User: What chemical problem does this site on bacterial endonuclease III, a DNA repair enzyme, pose for a minibinder?

Target: MATERRRPAPSAKAVAVNQRFGPLSTQAVTRIFNELAERIVPRSDLNFSTPFELLVAVVLSAHTTDRSVNAATATLFPVANTPKGLVALGVGKLLPYIRAVGLANQKARNVAALSQQLLDLHGGSIPSDRESLEALPGVGRKTANVVLNMVFGQPTIAVDTHVHRVANRLGLSASTTPEQTEEVLLARVPRKHLVNAHHYLLLHGRYTCIARRPECWRCPVARWCLFPAKTERPADASET

Starting binder: MSRDDFDEDSYEGYQRAFEEVERALRAGLPDYTDAEVEALYERYFAGIDATPEEREYQRAMFFWLVRLLERQLRRER

Backbone model:
Amino acid sequence: MATERRRPAPSAKAVAVNQRFGPLSTQAVTRIFNELAERIVPRSDLNFSTPFELLVAVVLSAHTTDRSVNAATATLFPVANTPKGLVALGVGKLLPYIRAVGLANQKARNVAALSQQLLDLHGGSIPSDRESLEALPGVGRKTANVVLNMVFGQPTIAVDTHVHRVANRLGLSASTTPEQTEEVLLARVPRKHLVNAHHYLLLHGRYTCIARRPECWRCPVARWCLFPAKTERPADASET
Amino acid sequence: MSRDDFDEDSYEGYQRAFEEVERALRAGLPDYTDAEVEALYERYFAGIDATPEEREYQRAMFFWLVRLLERQLRRER
Repeated sequence: MATERRRPAPSAKAVAVNQRFGPLSTQAVTRIFNELAERIVPRSDLNFSTPFELLVAVVLSAHTTDRSVNAATATLFPVANTPKGLVALGVGKLLPYIRAVGLANQKARNVAALSQQLLDLHGGSIPSDRESLEALPGVGRKTANVVLNMVFGQPTIAVDTHVHRVANRLGLSASTTPEQTEEVLLARVPRKHLVNAHHYLLLHGRYTCIARRPECWRCPVARWCLFPAKTERPADASET
Repeated sequence: MSRDDFDEDSYEGYQRAFEEVERALRAGLPDYTDAEVEALYERYFAGIDATPEEREYQRAMFFWLVRLLERQLRRER
């Protein structure tokens, strides 16, 4: 009997959620998300028209900009935007369409392979369960969360660098990994904001709470934010 | 391949640095001094291309997160 090797996974995940809560009060978290919801249209910067187009665009978006992905898909999707179309195109003809996207060779292989798997296992449709999504080549937890949220309306919160940075800068989370941040956000974001929270945090991080320099002087939630090194408008930015 | 993406490189630096901090604190070592946090910052972030001003905000977030992590892990003990 293999009882020794079957040490159950530690239940540290349940304990870790509370350990990663930042010092923001529950009231402050609620105020922040109400304000972000007033100011931000929670819409993806990726261009897509179908669930399959979204899945492909999100897979292509790993470690590259949305602008680069949109440029690639603007020429790709008119030619092939279904699983059957991508399989017929094949890796060799797919690659030129996406060559400017980071890691293009691996992404071309993954997109062709995931398209075949959708045909073989899912009748050419996007599956609605996390396990099936994460079994697709090139689809990890973050991509699965985006698809579950945007295609199926599930209250998942994908954690990219923007979401992670904003959650920690605010003092909402004290997390070192995206998985920890996801757990904290699912526990602390008000229920009514869960389905849009990914986009509120991502767009806030992309356009206001910028990694190189947060723009705290125009941040709509600065008064609740606990980040100690808040910024002021640069003097040269005020000269027009 | 993604190029000089300050956000992605900083994210990786935070993850690596905080794994080290968490291991030290869980092993019972005391909270980091400011000088030790500076040394840790330099070790994980020196290779990231950034202006001095950009480094100021990156460093401030790093210090912030180290102090948050220390507070959270003290509650566990």

Advisor: The binder must fit a surface that mixes charged arginines, exposed backbone and nonpolar patches, replacing the water around any polar group it buries. Every structure and binding change here is a model's prediction, not a measurement.

User: With the starting binder as the reference, what do M61→E and L68→Y do? M61 lies against target R165, R169 and F227, and L68 against target P23 and A174.

Advisor: Predicted affinity falls sharply. The mutant has no reliable pose, so neither mutation can be singled out.

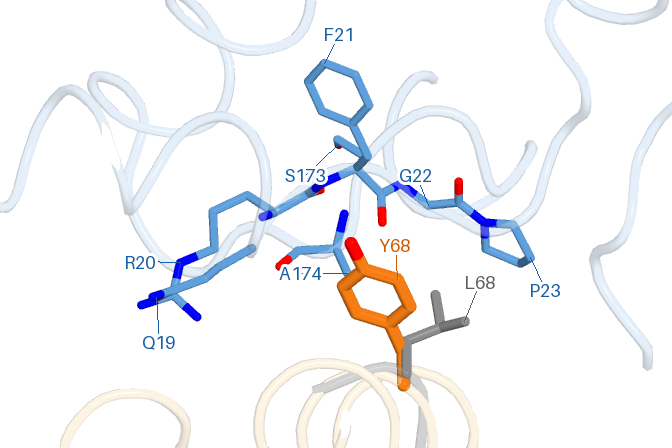
L68→Y overlaid on the reference pose near target P23 and A174, with the old side chain gray, the new one orange and target residues blue. These views use one predicted model apiece and draw its polar contacts as dashes; only those that persist from model to model count as bonds in the text.

User: What about D7→E and Y11→F? D7 bonds to target T161 and R165, while Y11 rests on target T161, H164 and P178.

Advisor: The pair is predicted to be harmless but is not kept. E7 retains the salt bridge to R165 and also reaches target H162. F11 covers the same patch, suggesting the hydroxyl is dispensable.

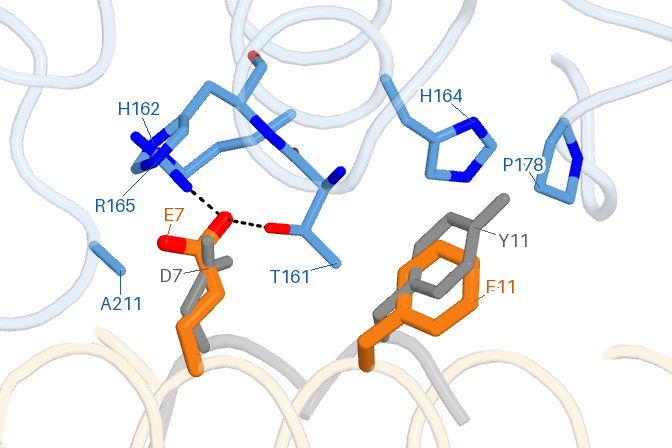
D7→E and Y11→F beside target T161, H162, H164 and R165.

User: And R3→E with M61→E? R3 has no stable contact, and M61 sits on target R165, R169 and F227.

Advisor: Computed binding goes up greatly, making this the reference. E3 forms a salt bridge with target R212 and hydrogen bonds to the backbone of A211 and R212, while E61 pairs with target R169. Matching the arginines' charge probably helps, though the credit is shared.

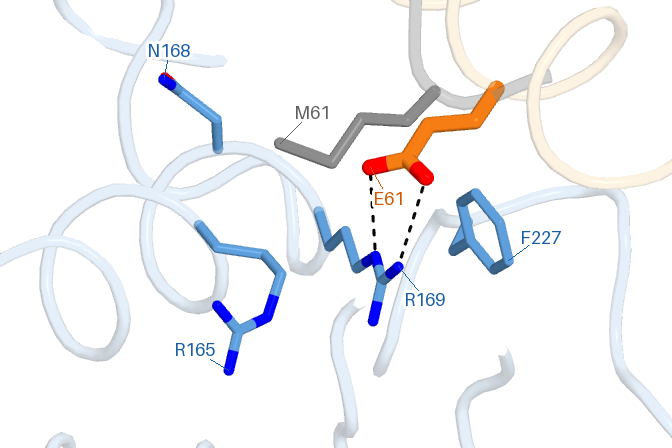
M61→E among target R165, N168, R169 and F227.

User: How do D7→F, E8→Y and L68→S fare? D7 pairs with target R165, E8 grazes target T161, and L68 contacts target P23 and A174.

Advisor: The mutant scores far below the reference, with no dependable pose. Losing D7's salt bridge is one plausible cause.

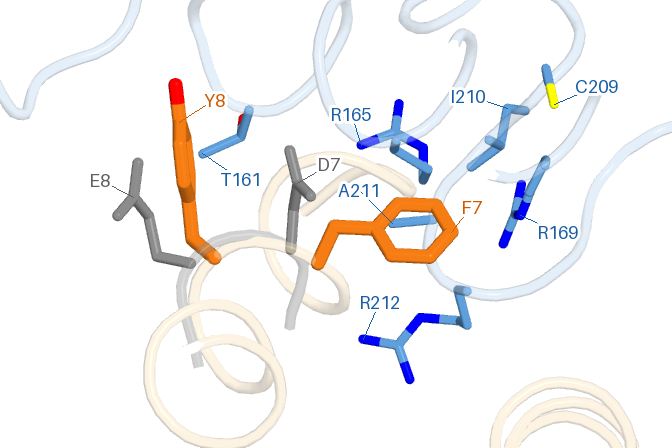
D7→F and E8→Y overlaid on the reference pose near target T161, R165 and A211.

User: What of E8→D and R26→H? E8 skims target T161, and R26 sits near the similarly charged target R20.

Advisor: The predicted effect is neutral, so the reference stays. D8 remains peripheral and H26 makes no lasting contact, so relieving that repulsion seems to matter little.

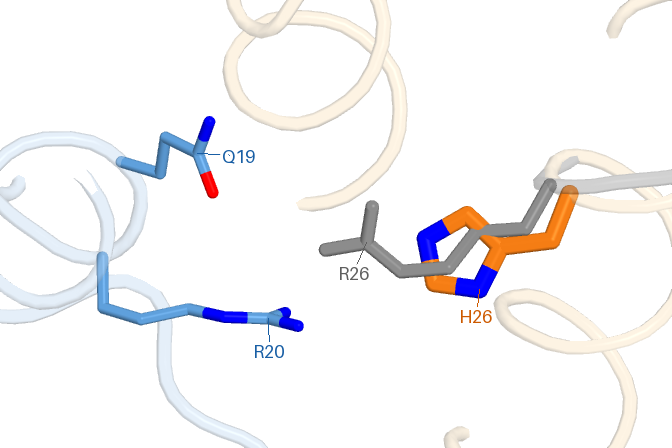
R26→H near target Q19 and R20.

User: Y11 lies on target T161 and H164, and Q15 hydrogen bonds to the backbone of target T176. What about Y11→N with Q15→N?

Advisor: The predicted effect is strongly negative, leaving no trustworthy pose. The shorter asparagines may neither cover the ring's patch nor reach that backbone.

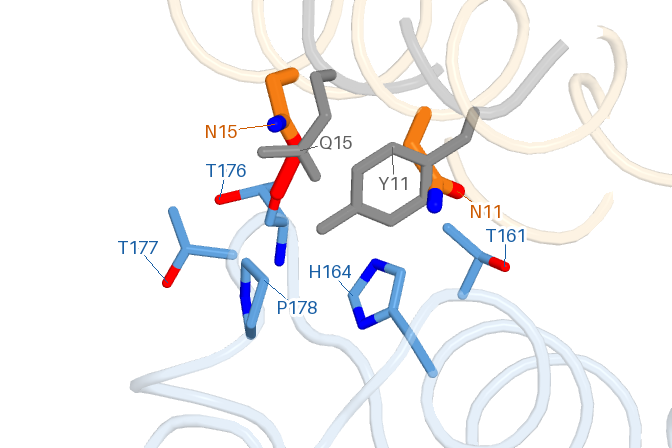
Y11→N and Q15→N near target T161, H164 and T176.

User: Suppose E3→R, Q15→R and E61→M come together. The old residues bond to target R212, T176 and R169, respectively.

Advisor: Computed binding goes down steeply. The binder shifts, with R3 making no firm contact, R15 brushing target L226, and M61 brushing target Q19, F21 and A174. Both salt bridges vanish, and the added positive charge probably suits this surface poorly.

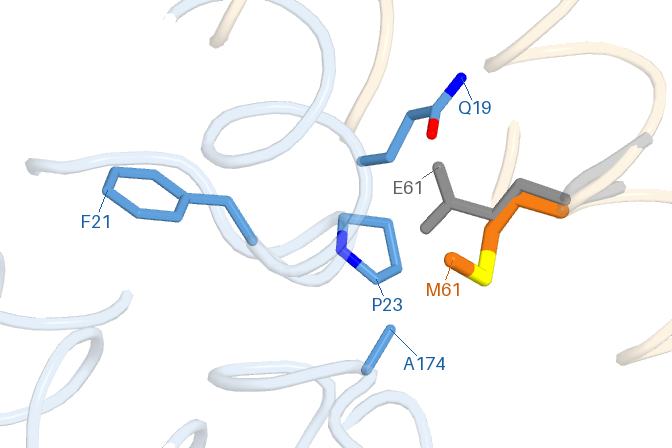
E61→M near target Q19, F21 and A174, with the old binder overlaid on the new pose.

User: What about M1→E, D49→N and E54→Q? All border target R212: M1 through a backbone hydrogen bond, D49 faintly, and E54 through a salt bridge.

Advisor: Predicted affinity falls. E1 only grazes R212, while N49 and Q54 hydrogen bond to it. Neutral partners may be poor substitutes for E54's charge, though that mutation is not isolated.

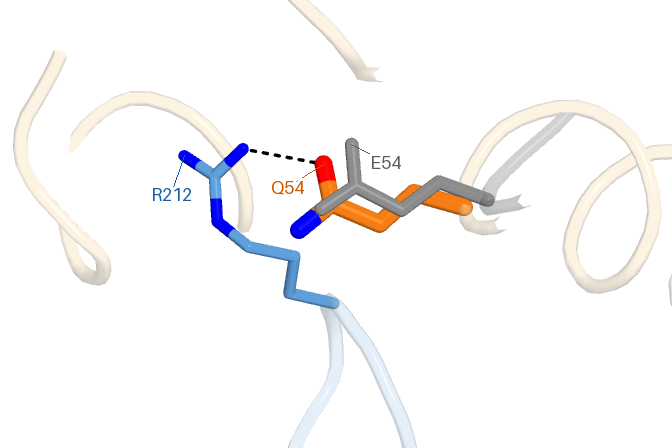
E54→Q beside target R212.

User: And E3→M with E54→W, where both glutamates form salt bridges with target R212?

Advisor: This is predicted to be very harmful, and no convincing pose emerges. Nonpolar side chains presumably leave the arginine's charge unbalanced.

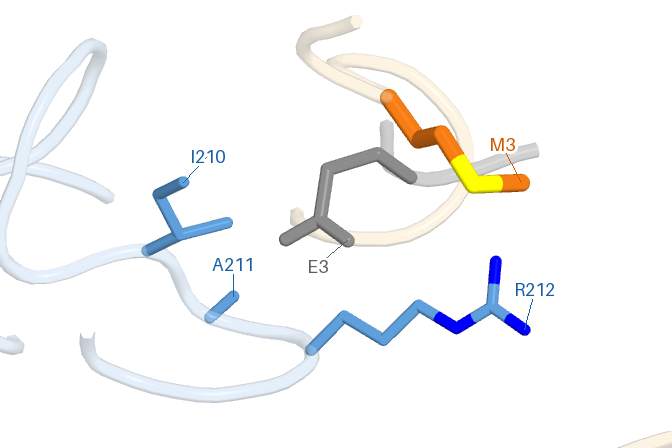
E3→M near target I210, A211 and R212.

User: How do Y11→F and L68→Y do together? Y11 contacts target T161 and H164, and L68 contacts target P23 and A174.

Advisor: The mutant scores above the reference and replaces it. F11 adds target P178, while Y68 extends to target G171 and S173, hydrogen bonding to the latter's backbone. Broader coverage may explain the gain. L68→Y was also in the first mutant, so its value apparently depends on the surrounding sequence.

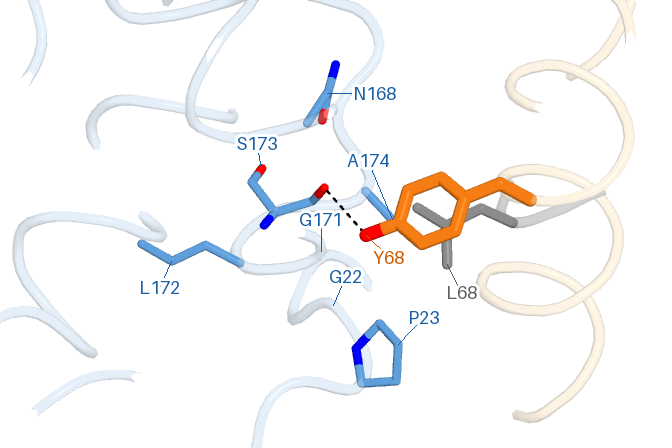
L68→Y beside target P23, G171, S173 and A174.

User: Neither S10 nor E19 holds a steady target contact. What do S10→E and E19→Q do?

Advisor: Predicted affinity falls a long way, with no credible pose. The contacts do not explain why.

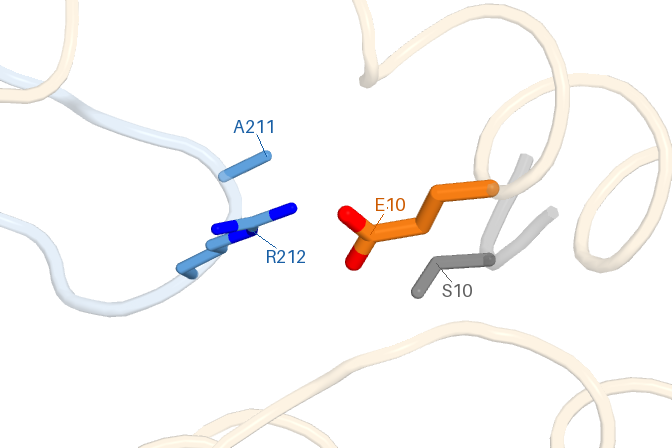
S10→E near target A211 and R212.

User: What about Y57→I and Y68→N? Y57 touches target P214, F227, A229 and T231, while Y68 spans target P23, G171, S173 and A174.

Advisor: Computed binding holds level, and the reference stands. I57 keeps F227 and T231, and N68 only P23. A salt bridge between binder E53 and target R213 may offset the losses.

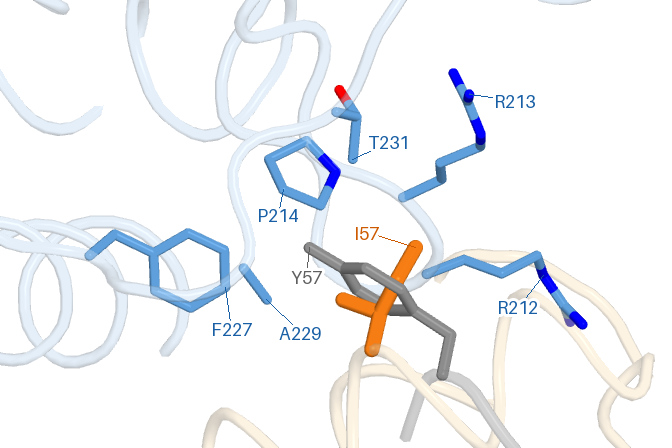
Y57→I near target P214, F227, A229 and T231.

User: And F18→L together with Y57→I and Y68→N? F18 rests on target T176, and the tyrosines sit as just described.

Advisor: The predicted effect is positive, giving a new reference. The pose shifts, with L18 on target T176, I57 on target R213 and T231, and N68 on target P23. Only F18→L separates this from the previous mutant, so it accounts for the gain in this background. The smaller side chain may let the helix settle better.

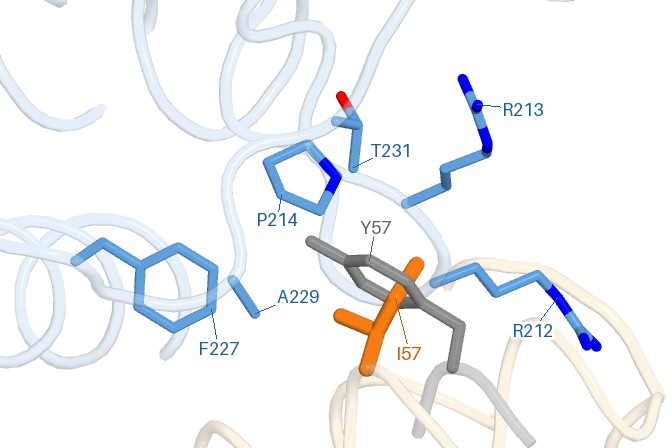
Y57→I near target R213, F227 and T231.

User: What of M1→S and L73→M? M1 makes a backbone hydrogen bond with target R212, and L73 has no regular partner on the target.

Advisor: Predicted affinity is essentially unchanged, and neither is kept. S1 preserves that bond, which needs no particular side chain, and M73 stays off the interface.

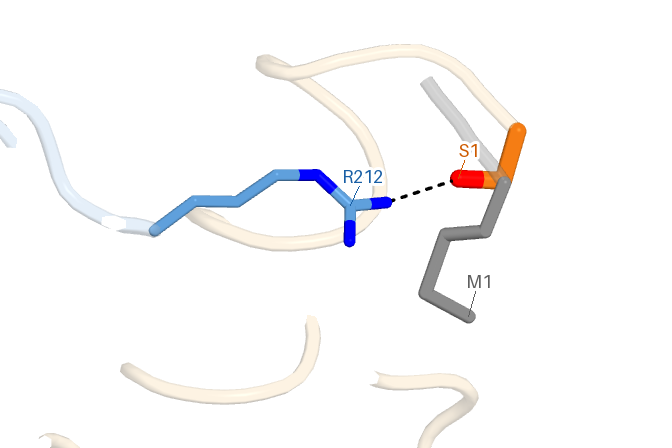
M1→S beside target R212.

User: How about R23→I and W64→N? R23 lacks steady contacts. W64 nestles among target P23, L226, F227 and P228 and hydrogen bonds to the backbone of target N168 and R169.

Advisor: Computed binding goes down drastically, with no reliable pose. Losing W64 is the likelier cause, since asparagine cannot fill the space of an indole ring.

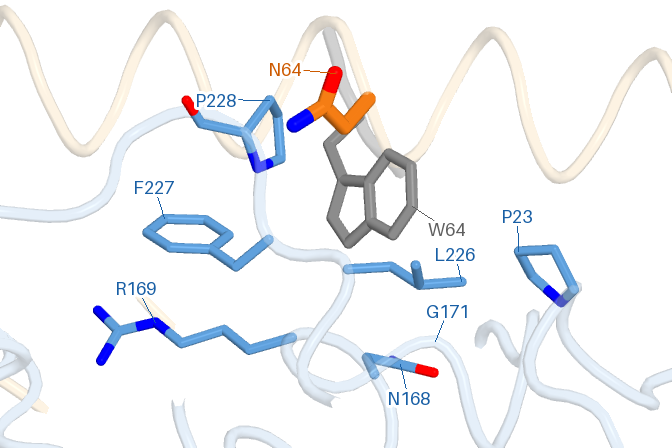
W64→N overlaid on the reference pose among target P23, N168, R169, L226, F227 and P228.

User: What happens with R71→M and Q72→D? R71 leans on target P23, and Q72 bonds to the backbone of target Q19.

Advisor: The mutant scores about level with the reference, which stays. M71 loses its contact, and binder E76 releases target Q19, but D72 gains a salt bridge with target R20. These changes may cancel.

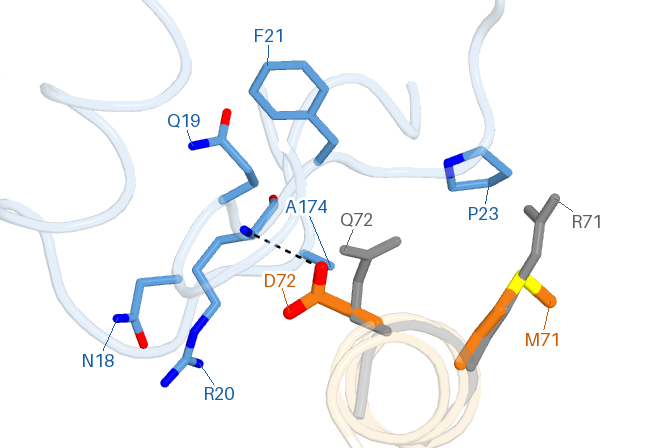
R71→M and Q72→D near target Q19, R20 and P23.

User: And E8→K with N68→K? E8 just reaches target T161, and N68 touches target P23.

Advisor: The pair is predicted to be severely harmful, with no dependable pose. Added positive charge is probably repelled by the target's arginines.

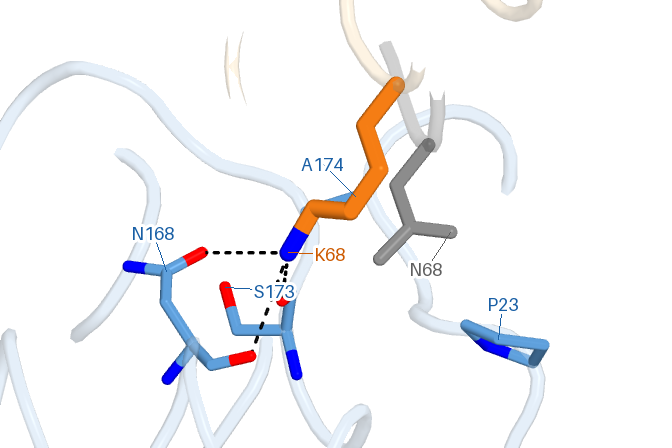
N68→K near target P23, N168, S173 and A174.

User: What about E19→P and L65→F? E19 now rests on target T176, and L65 on target N168.

Advisor: The predicted effect is negligible, so neither is kept. P19 loses its contact, while F65 adds target R169, perhaps compensating. Proline usually strains a helix, yet no net penalty appears.

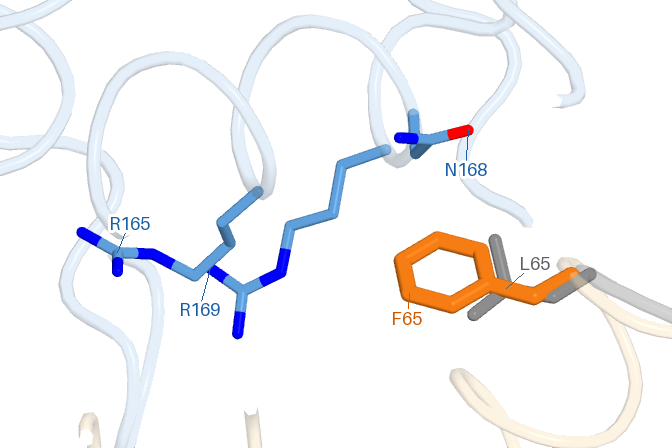
L65→F beside target R165, N168 and R169.

User: Which design comes out best, and what does this target want?

Advisor: The best carries R3→E, Y11→F, F18→L, Y57→I, M61→E and L68→N, and scores far above the start.

Final binder: MSEDDFDEDSFEGYQRALEEVERALRAGLPDYTDAEVEALYERYFAGIDATPEEREIQRAEFFWLVRNLERQLRRER

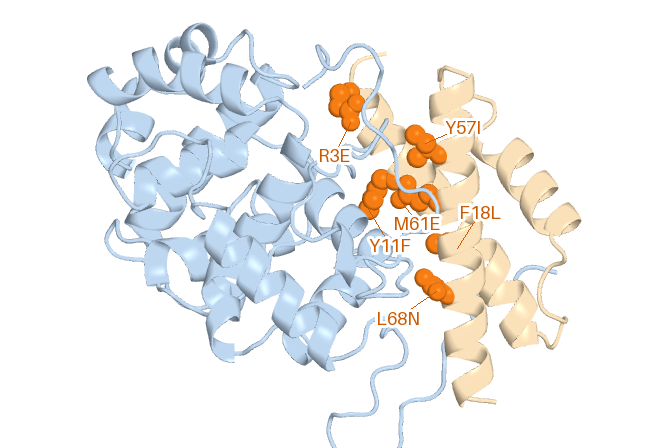
The final complex, with the target pale blue, the binder pale orange and side chains that differ from the start as orange spheres.

The predictions favor acidic side chains facing the target's arginines: binder E3 and E54 at R212, D7 or E7 at R165, and E61 at R169. They also favor tryptophan at binder position 64 against target L226, F227 and P228, an aromatic ring at 11 against target H164, and leucine over phenylalanine at 18 beside target T176. Positions 57 and 68 can accept smaller residues, depending on context.

Most of this evidence comes from combined mutations, but the predictions argue against adding positive charge, removing the acids around target R212, or replacing the rings at binder positions 11 and 64 with small polar side chains.